# Editing a minibinder against a bacterial beta-L-arabinofuranosidase domain-containing protein

Target sequence: MNISEVDLRKLTVSDPFLGQYQQLVRDVVISYQWDALNDRIPEAEPSHAIENFRIAAGLQEGEFYGMVFQDSDVAKWLEAVAWSLCQKPDAELEKTADEVIELIASAQCEDGYLNTYFTVKAPEERWSNLAECHELYCAGHLIEAGVAFFQATGKRRLLEVVCRLADHIERVFGPAEDKLQAYP

Starting binder: MSEKEKIKEKIKELAEEIIKEIEKILEEGEKNGEDPEVVFEKLKPYFDFLFALLDIGIKLGANVDKFMIKAQPYFVYANIKRLKRVLEQ

All structures here were modelled, and every effect on binding is a prediction rather than a measurement.

## Met68→Pro + Gln72→Phe + Asn79→Gln

On the binder's third helix, Met68 touched target His134 and Tyr137, Gln72 hydrogen-bonded to the nearby target backbone, and Asn79 met target Ile143 and Glu144. Under this variant, predicted binding was strongly disfavoured. The binder shifted, Pro68 lost contact, and Phe72 could not replace the hydrogen bonds. Proline may also have strained the helix.

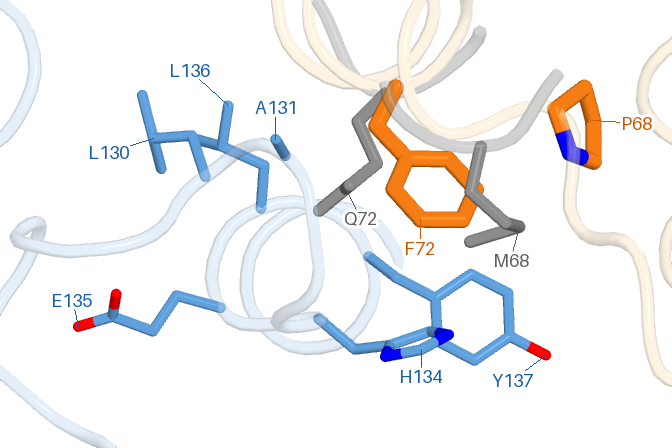
Gln72→Phe and Met68→Pro near target His134 and Tyr137, with old side chains gray, new ones orange and target residues blue. Here and below, any dashes link polar atoms that lie close in one sampled model; the discussion ignores those that don't recur across predictions.

## Glu41→Asp + Pro73→Phe + Tyr77→Phe

Binder Pro73 rested on target Ala182, while Tyr77 and second-helix Glu41 had no steady partners. This variant was predicted to bind more strongly and became the running best. Phe73 reached target Leu130, Leu136, Phe173 and Tyr183, Phe77 grazed Ile169, and Asp41 paired with target Arg9. Covering that hydrophobic patch plausibly helped, though no edit was isolated.

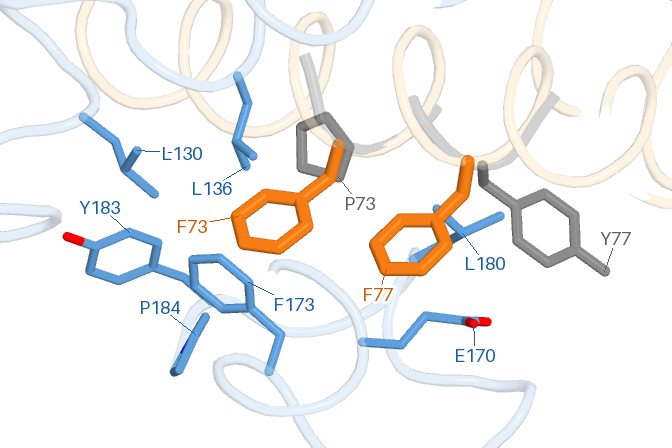
Pro73→Phe and Tyr77→Phe near target Leu130, Leu136, Phe173 and Tyr183.

## Met68→Gln + Phe75→Leu + Leu83→Phe

Binder Met68 touched target Ala131 and His134, Phe75 lay over Gly140 and His141, and Leu83 nestled among Ile143, Val147, Leu159, Val162 and Cys163. With these edits, modelled binding was far poorer. No reliable bound arrangement emerged, so crowding by Phe83 was only a guess.

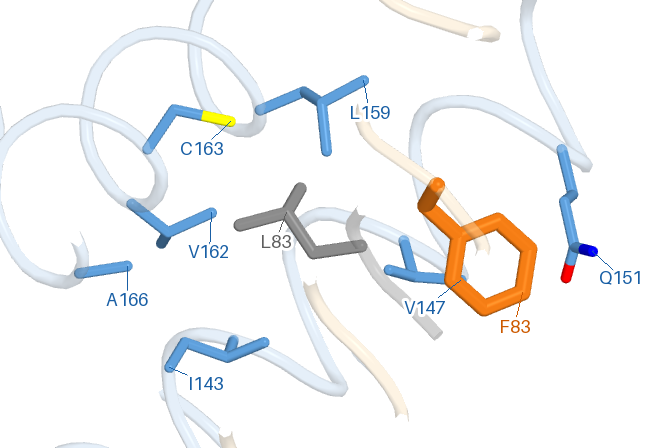
Leu83→Phe near target Ile143, Val147 and Leu159.

## Ile58→Ser + Ile80→Tyr + Arg82→His

Second-helix Ile58 brushed target His134, while third-helix Ile80 met target Ile143, Ala166 and Glu170, and Arg82 met Val147. The predicted interaction was heavily disfavoured. Tyr80 hydrogen-bonded to Glu170 but left Ile143, and binder Lys84 lost its salt bridge to Glu170. The ring may have been too bulky.

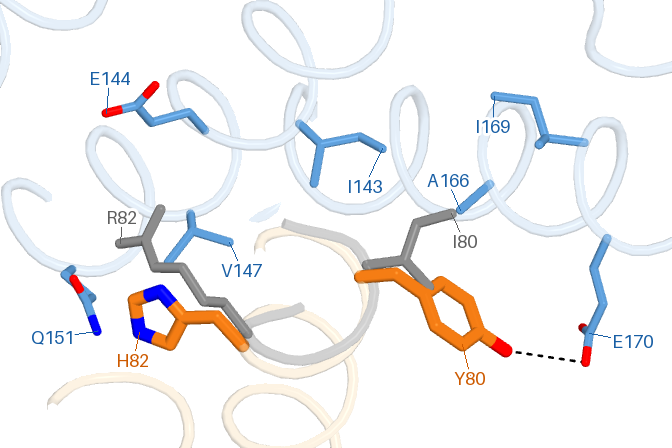
Ile80→Tyr and Arg82→His near target Ile143, Val147 and Glu170.

## Ile69→Leu + Phe73→Leu + Lys84→Arg

Binder Ile69 touched target Ala131 and Tyr183, Phe73 covered the hydrophobic patch, and Lys84 paired with target Glu170. This variant was expected to bind about as strongly as the running best, which stayed. Leu69 moved to Leu130 and Leu73 kept only Leu136, but Arg84 bridged target Asp167 and Glu170, perhaps compensating.

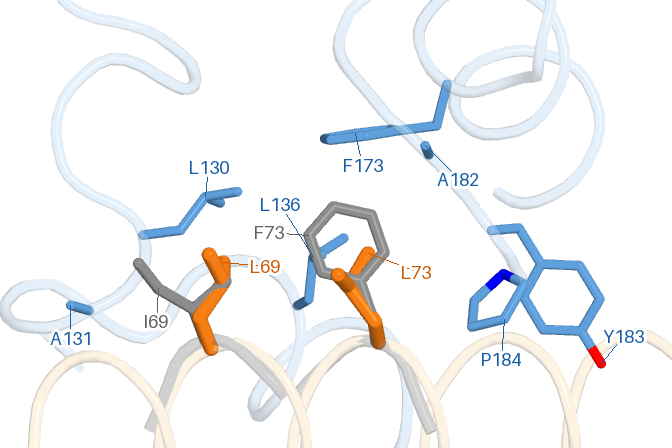
Phe73→Leu and Ile69→Leu near target Leu130, Ala131 and Leu136.

## Met68→Arg + Tyr74→Leu + Val76→Phe

Binder Met68 lay against target Ala131 and His134, Tyr74 skimmed Leu180, and Val76 faced Leu136, Ala139 and Gly140. Binding was predicted to be much poorer. Arg68 gained hydrogen bonds and Phe76 reached target Ile143 and Ile169, so the new contacts offered little explanation. Valine's snug site may have accommodated a ring badly.

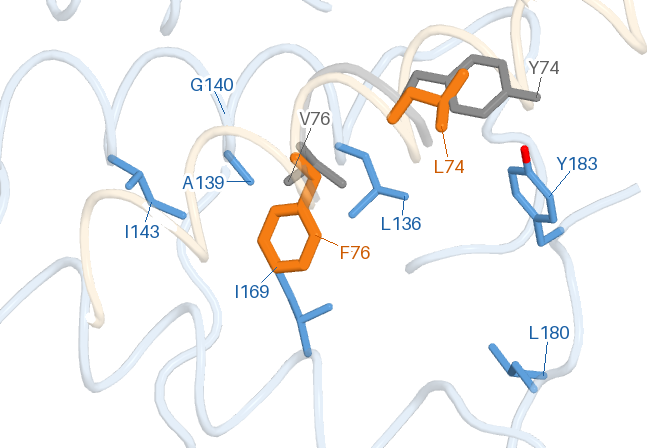
Val76→Phe and Tyr74→Leu near target Leu136, Ala139 and Leu180.

## Asp65→Val + Phe75→Arg + Leu87→Met

Along the third helix, Asp65 touched target Ala131, Phe75 covered Gly140 and His141, and Leu87 met Leu159 and Cys163. Under these edits, computed binding was strongly disfavoured. Val65 lost contact, and Arg75 paired with target Glu144 while binder Lys44 lost that partner. The new salt bridge may merely have displaced an old one.

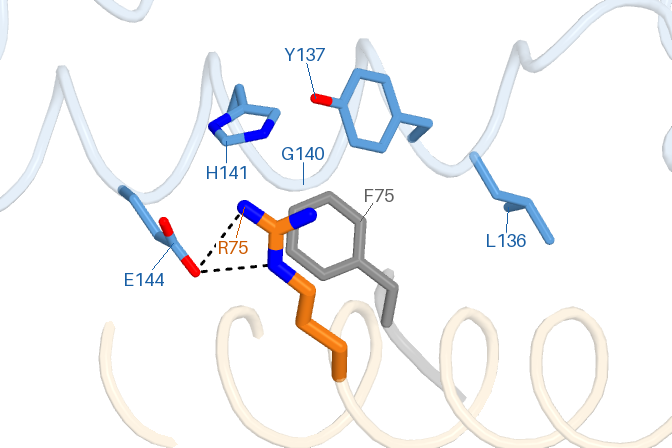
Phe75→Arg near target Gly140, His141 and Glu144.

## Lys44→Leu + Tyr74→Leu + Ile80→Phe

Second-helix Lys44 paired with target Glu144, Tyr74 grazed target Leu180, and Ile80 sat against Ile143, Ala166 and Glu170. This variant was predicted to bind far more weakly than the running best. Leu44 could not form the salt bridge. Phe80 added target Ile169, but binder Val76 left Ala139 and Gly140, as it had with Tyr80, suggesting that rings here pried the helix away.

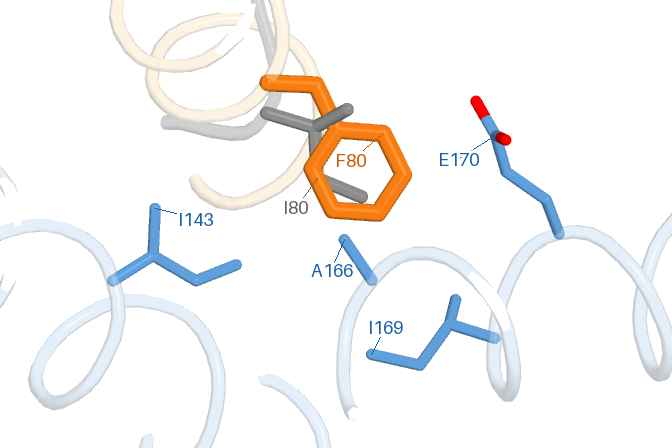
Ile80→Phe near target Ile143, Ala166, Ile169 and Glu170.

## Asp41→Ser + Gln72→Leu + Leu83→Trp

Binder Asp41 paired with target Arg9, Gln72 bonded to the target backbone, and Leu83 occupied its hydrophobic pocket. With these changes, expected binding was far poorer, and the binder could not be placed with confidence. Lost polar bonds or an oversized Trp83 could have been responsible.

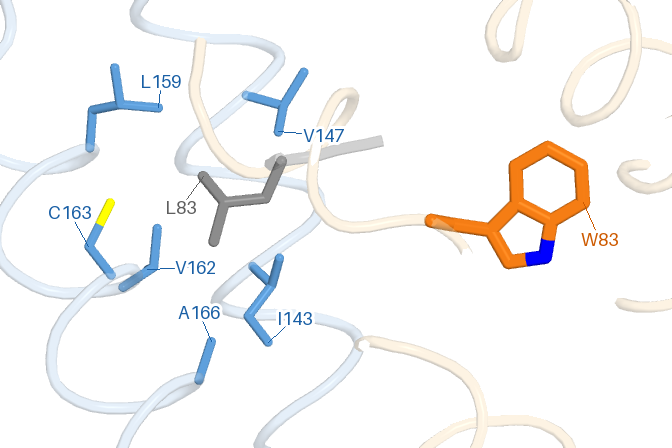
Leu83→Trp, laid onto the earlier design's pose, near target Ile143, Val147 and Leu159.

## Gln72→Glu + Phe75→Tyr + Asn79→Thr

Binder Gln72 bonded to the backbone of target Leu130, Leu136 and Tyr137, Phe75 covered Gly140 and His141, and Asn79 touched Ile143 and Glu144. The predicted interaction was favoured, making this the running best. Glu72 hydrogen-bonded to target His134 and the Tyr137 backbone, and Thr79 met Gly140 and Ile143. Tyr75 kept the ring's packing and added hydrogen bonds to Gly140, His141 and Glu144, a likely benefit of its hydroxyl.

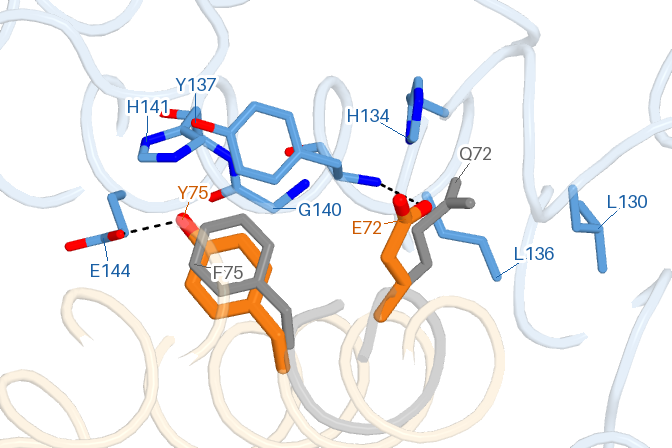
Gln72→Glu and Phe75→Tyr near target His134, Tyr137, His141 and Glu144.

## Glu37→Leu + Lys59→Leu + Leu83→Ile

On the second helix, Glu37 hydrogen-bonded to target Gln151 and Lys59 brushed target Met1, while third-helix Leu83 filled its pocket. This variant was predicted to bind more weakly than the running best. Neither new leucine held a contact, and Ile83 missed target Val162. The lost hydrogen bond or isoleucine's different branching may have mattered.

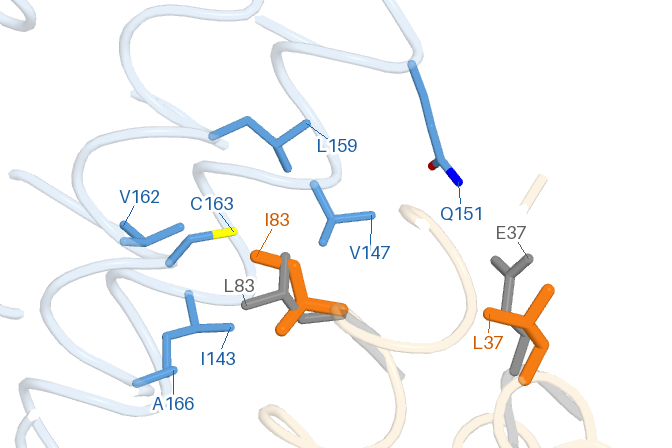
Leu83→Ile and Glu37→Leu near target Val147, Gln151 and Val162.

## Glu72→Gln + Phe73→Pro + Thr79→Asn

These edits restored starting residues where binder Glu72 bonded to target His134, Phe73 covered the hydrophobic patch, and Thr79 met target Gly140 and Ile143. Modelled binding was comparable, and the running best stayed. Gln72 regained its backbone bonds, while Pro73 touched only target Ala182 and Tyr183. Phe73 therefore looked dispensable here, and the retained Tyr75 seemed the likelier source of the previous gain.

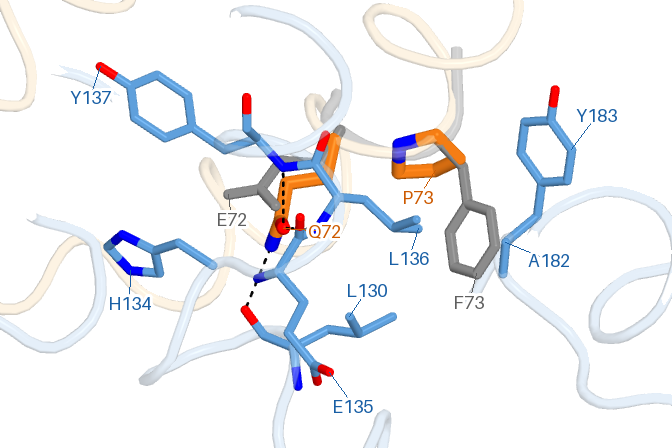
Glu72→Gln and Phe73→Pro near target His134, Tyr137, Ala182 and Tyr183.

## Ile58→Met + Tyr75→Lys + Leu83→Pro

Binder Ile58 had no steady partner, Tyr75 bonded to target Gly140, His141 and Glu144, and Leu83 sat in its pocket. Under this variant, predicted binding was sharply disfavoured. The binder shifted, Lys75 held only a salt bridge to Glu144, and Pro83 lost target Leu159. Removing the ring and putting proline in a helix probably both hurt.

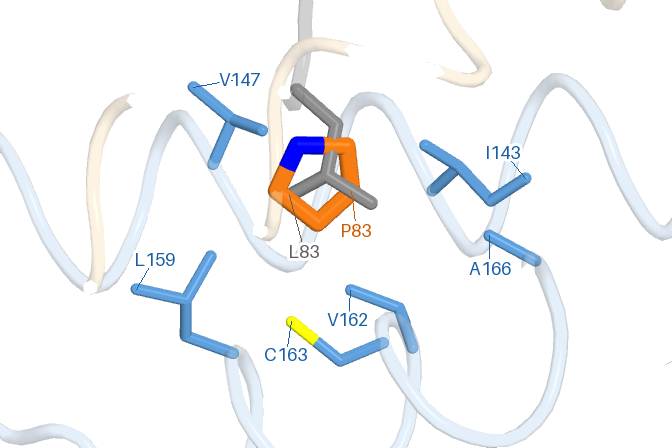
Leu83→Pro near target Ile143, Val147 and Leu159.

## Lys44→His + Glu72→Asn + Tyr74→Leu

Binder Lys44 paired with target Glu144, Glu72 bonded to His134 and Tyr137, and Tyr74 had no lasting contact. This variant was expected to bind far more weakly than the running best. His44 traded the salt bridge for a hydrogen bond, and Asn72, perhaps too short, lost its hydrogen bonds. Leu74 only grazed target Pro184.

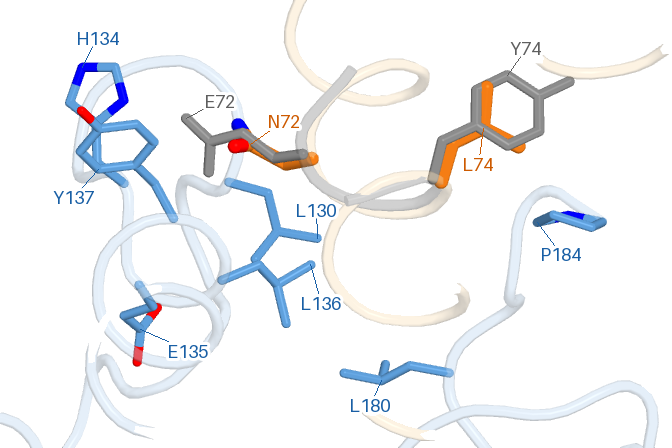
Glu72→Asn and Tyr74→Leu near target His134, Tyr137 and Pro184.

## Lys59→Met + Ile80→Leu + Arg82→Leu

Binder Lys59 skimmed target Met1, Ile80 touched Ala166, Ile169 and Glu170, and Arg82 leaned on Val147. With these edits, predicted binding was poorer. Leu82 kept Val147, but Leu80 kept only Ala166, and binder Phe77 left target Phe173 and Tyr183. Isoleucine's shape apparently suited this spot better.

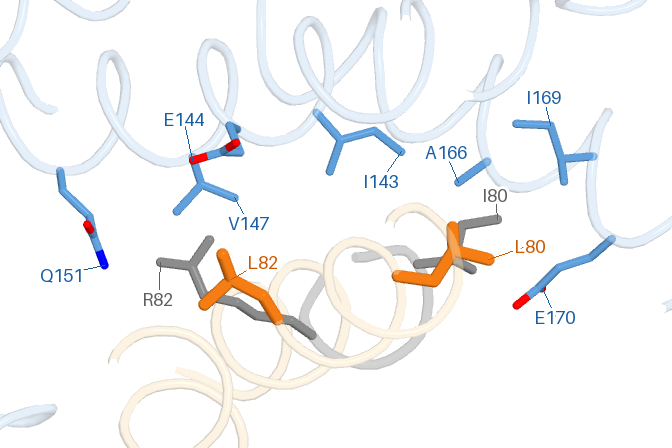
Ile80→Leu and Arg82→Leu near target Val147, Ala166 and Ile169.

## Phe49→Leu + Lys59→Leu + Leu87→Ala

Second-helix Phe49 had no steady partner and Lys59 brushed target Met1, while Leu87, near the binder's end, touched target Leu159 and Cys163. The computed interaction was essentially unaffected, and the running best stayed. Neither new leucine held a contact and Ala87 only skimmed the target, suggesting that these positions contributed little.

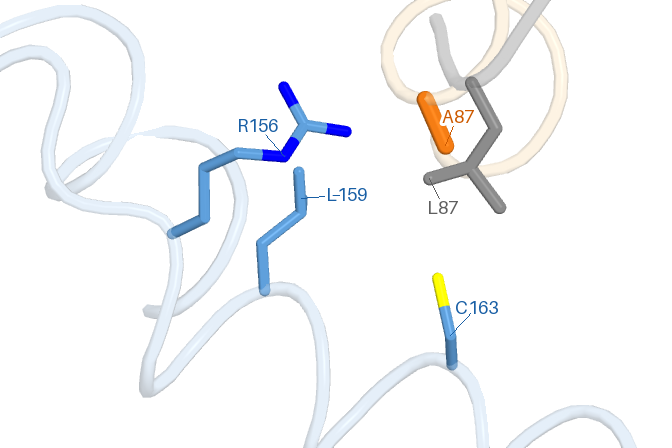
Leu87→Ala near target Arg156, Leu159 and Cys163.

## Asp55→Val + Phe73→Val + Ile80→Glu

Second-helix Asp55 grazed target Met1, Phe73 covered the hydrophobic patch, and Ile80 met target Ala166, Ile169 and Glu170. This variant was predicted to bind more weakly than the running best. Val73 reached only target Ala182, Tyr183 and Pro184, and Glu80 placed a negative charge beside Glu170. Since smaller residues had been tolerated at 73, repulsion seemed the likelier cause.

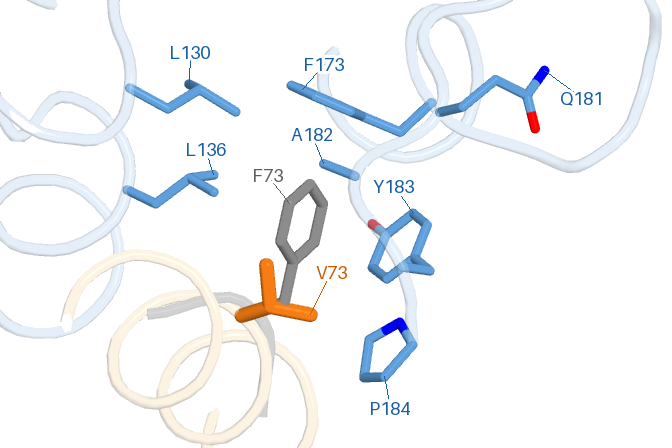
Phe73→Val near target Leu130, Phe173 and Tyr183.

## The overall best and what the target wants

The best design carried Glu41→Asp + Gln72→Glu + Pro73→Phe + Phe75→Tyr + Tyr77→Phe + Asn79→Thr. It was predicted to bind better than the start, with a confidently modelled interface.

Final binder: MSEKEKIKEKIKELAEEIIKEIEKILEEGEKNGEDPEVVFDKLKPYFDFLFALLDIGIKLGANVDKFMIKAEFYYVFATIKRLKRVLEQ

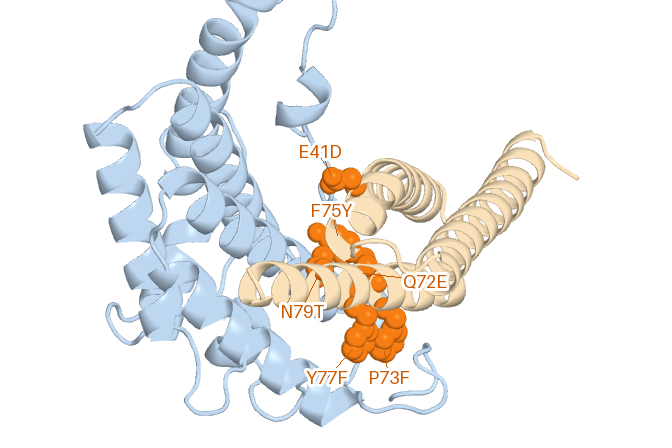
The final complex, with the target pale blue, the binder pale orange and side chains that differ from the start as orange spheres.

The binder's third helix carried most of the interface, and because edits came in groups, each preference is an inference. The predictions favour tyrosine at binder position 75, packing and hydrogen-bonding around target Gly140, His141 and Glu144. They favour glutamine or glutamate at 72, long enough to hydrogen-bond around target His134 and Tyr137. Closely fitting aliphatic side chains suit the rest of that face: Val76 against target Leu136 and Ala139, Ile80 against Ala166 and Ile169, and Leu83 in the pocket around Ile143, Val147 and Leu159.

The predictions also favour keeping binder Met68 against target His134 and Phe77 against Phe173 and Tyr183, with Lys44 opposite target Glu144 and lysine or arginine at 84 opposite Glu170. Binder positions 49, 59, 69, 73, 79 and 87 appear more forgiving. Changes to avoid are rings at 76, 80 or 83, proline at 68 or 83, a negative charge at 80, and swapping the ring at 75 for a positive side chain.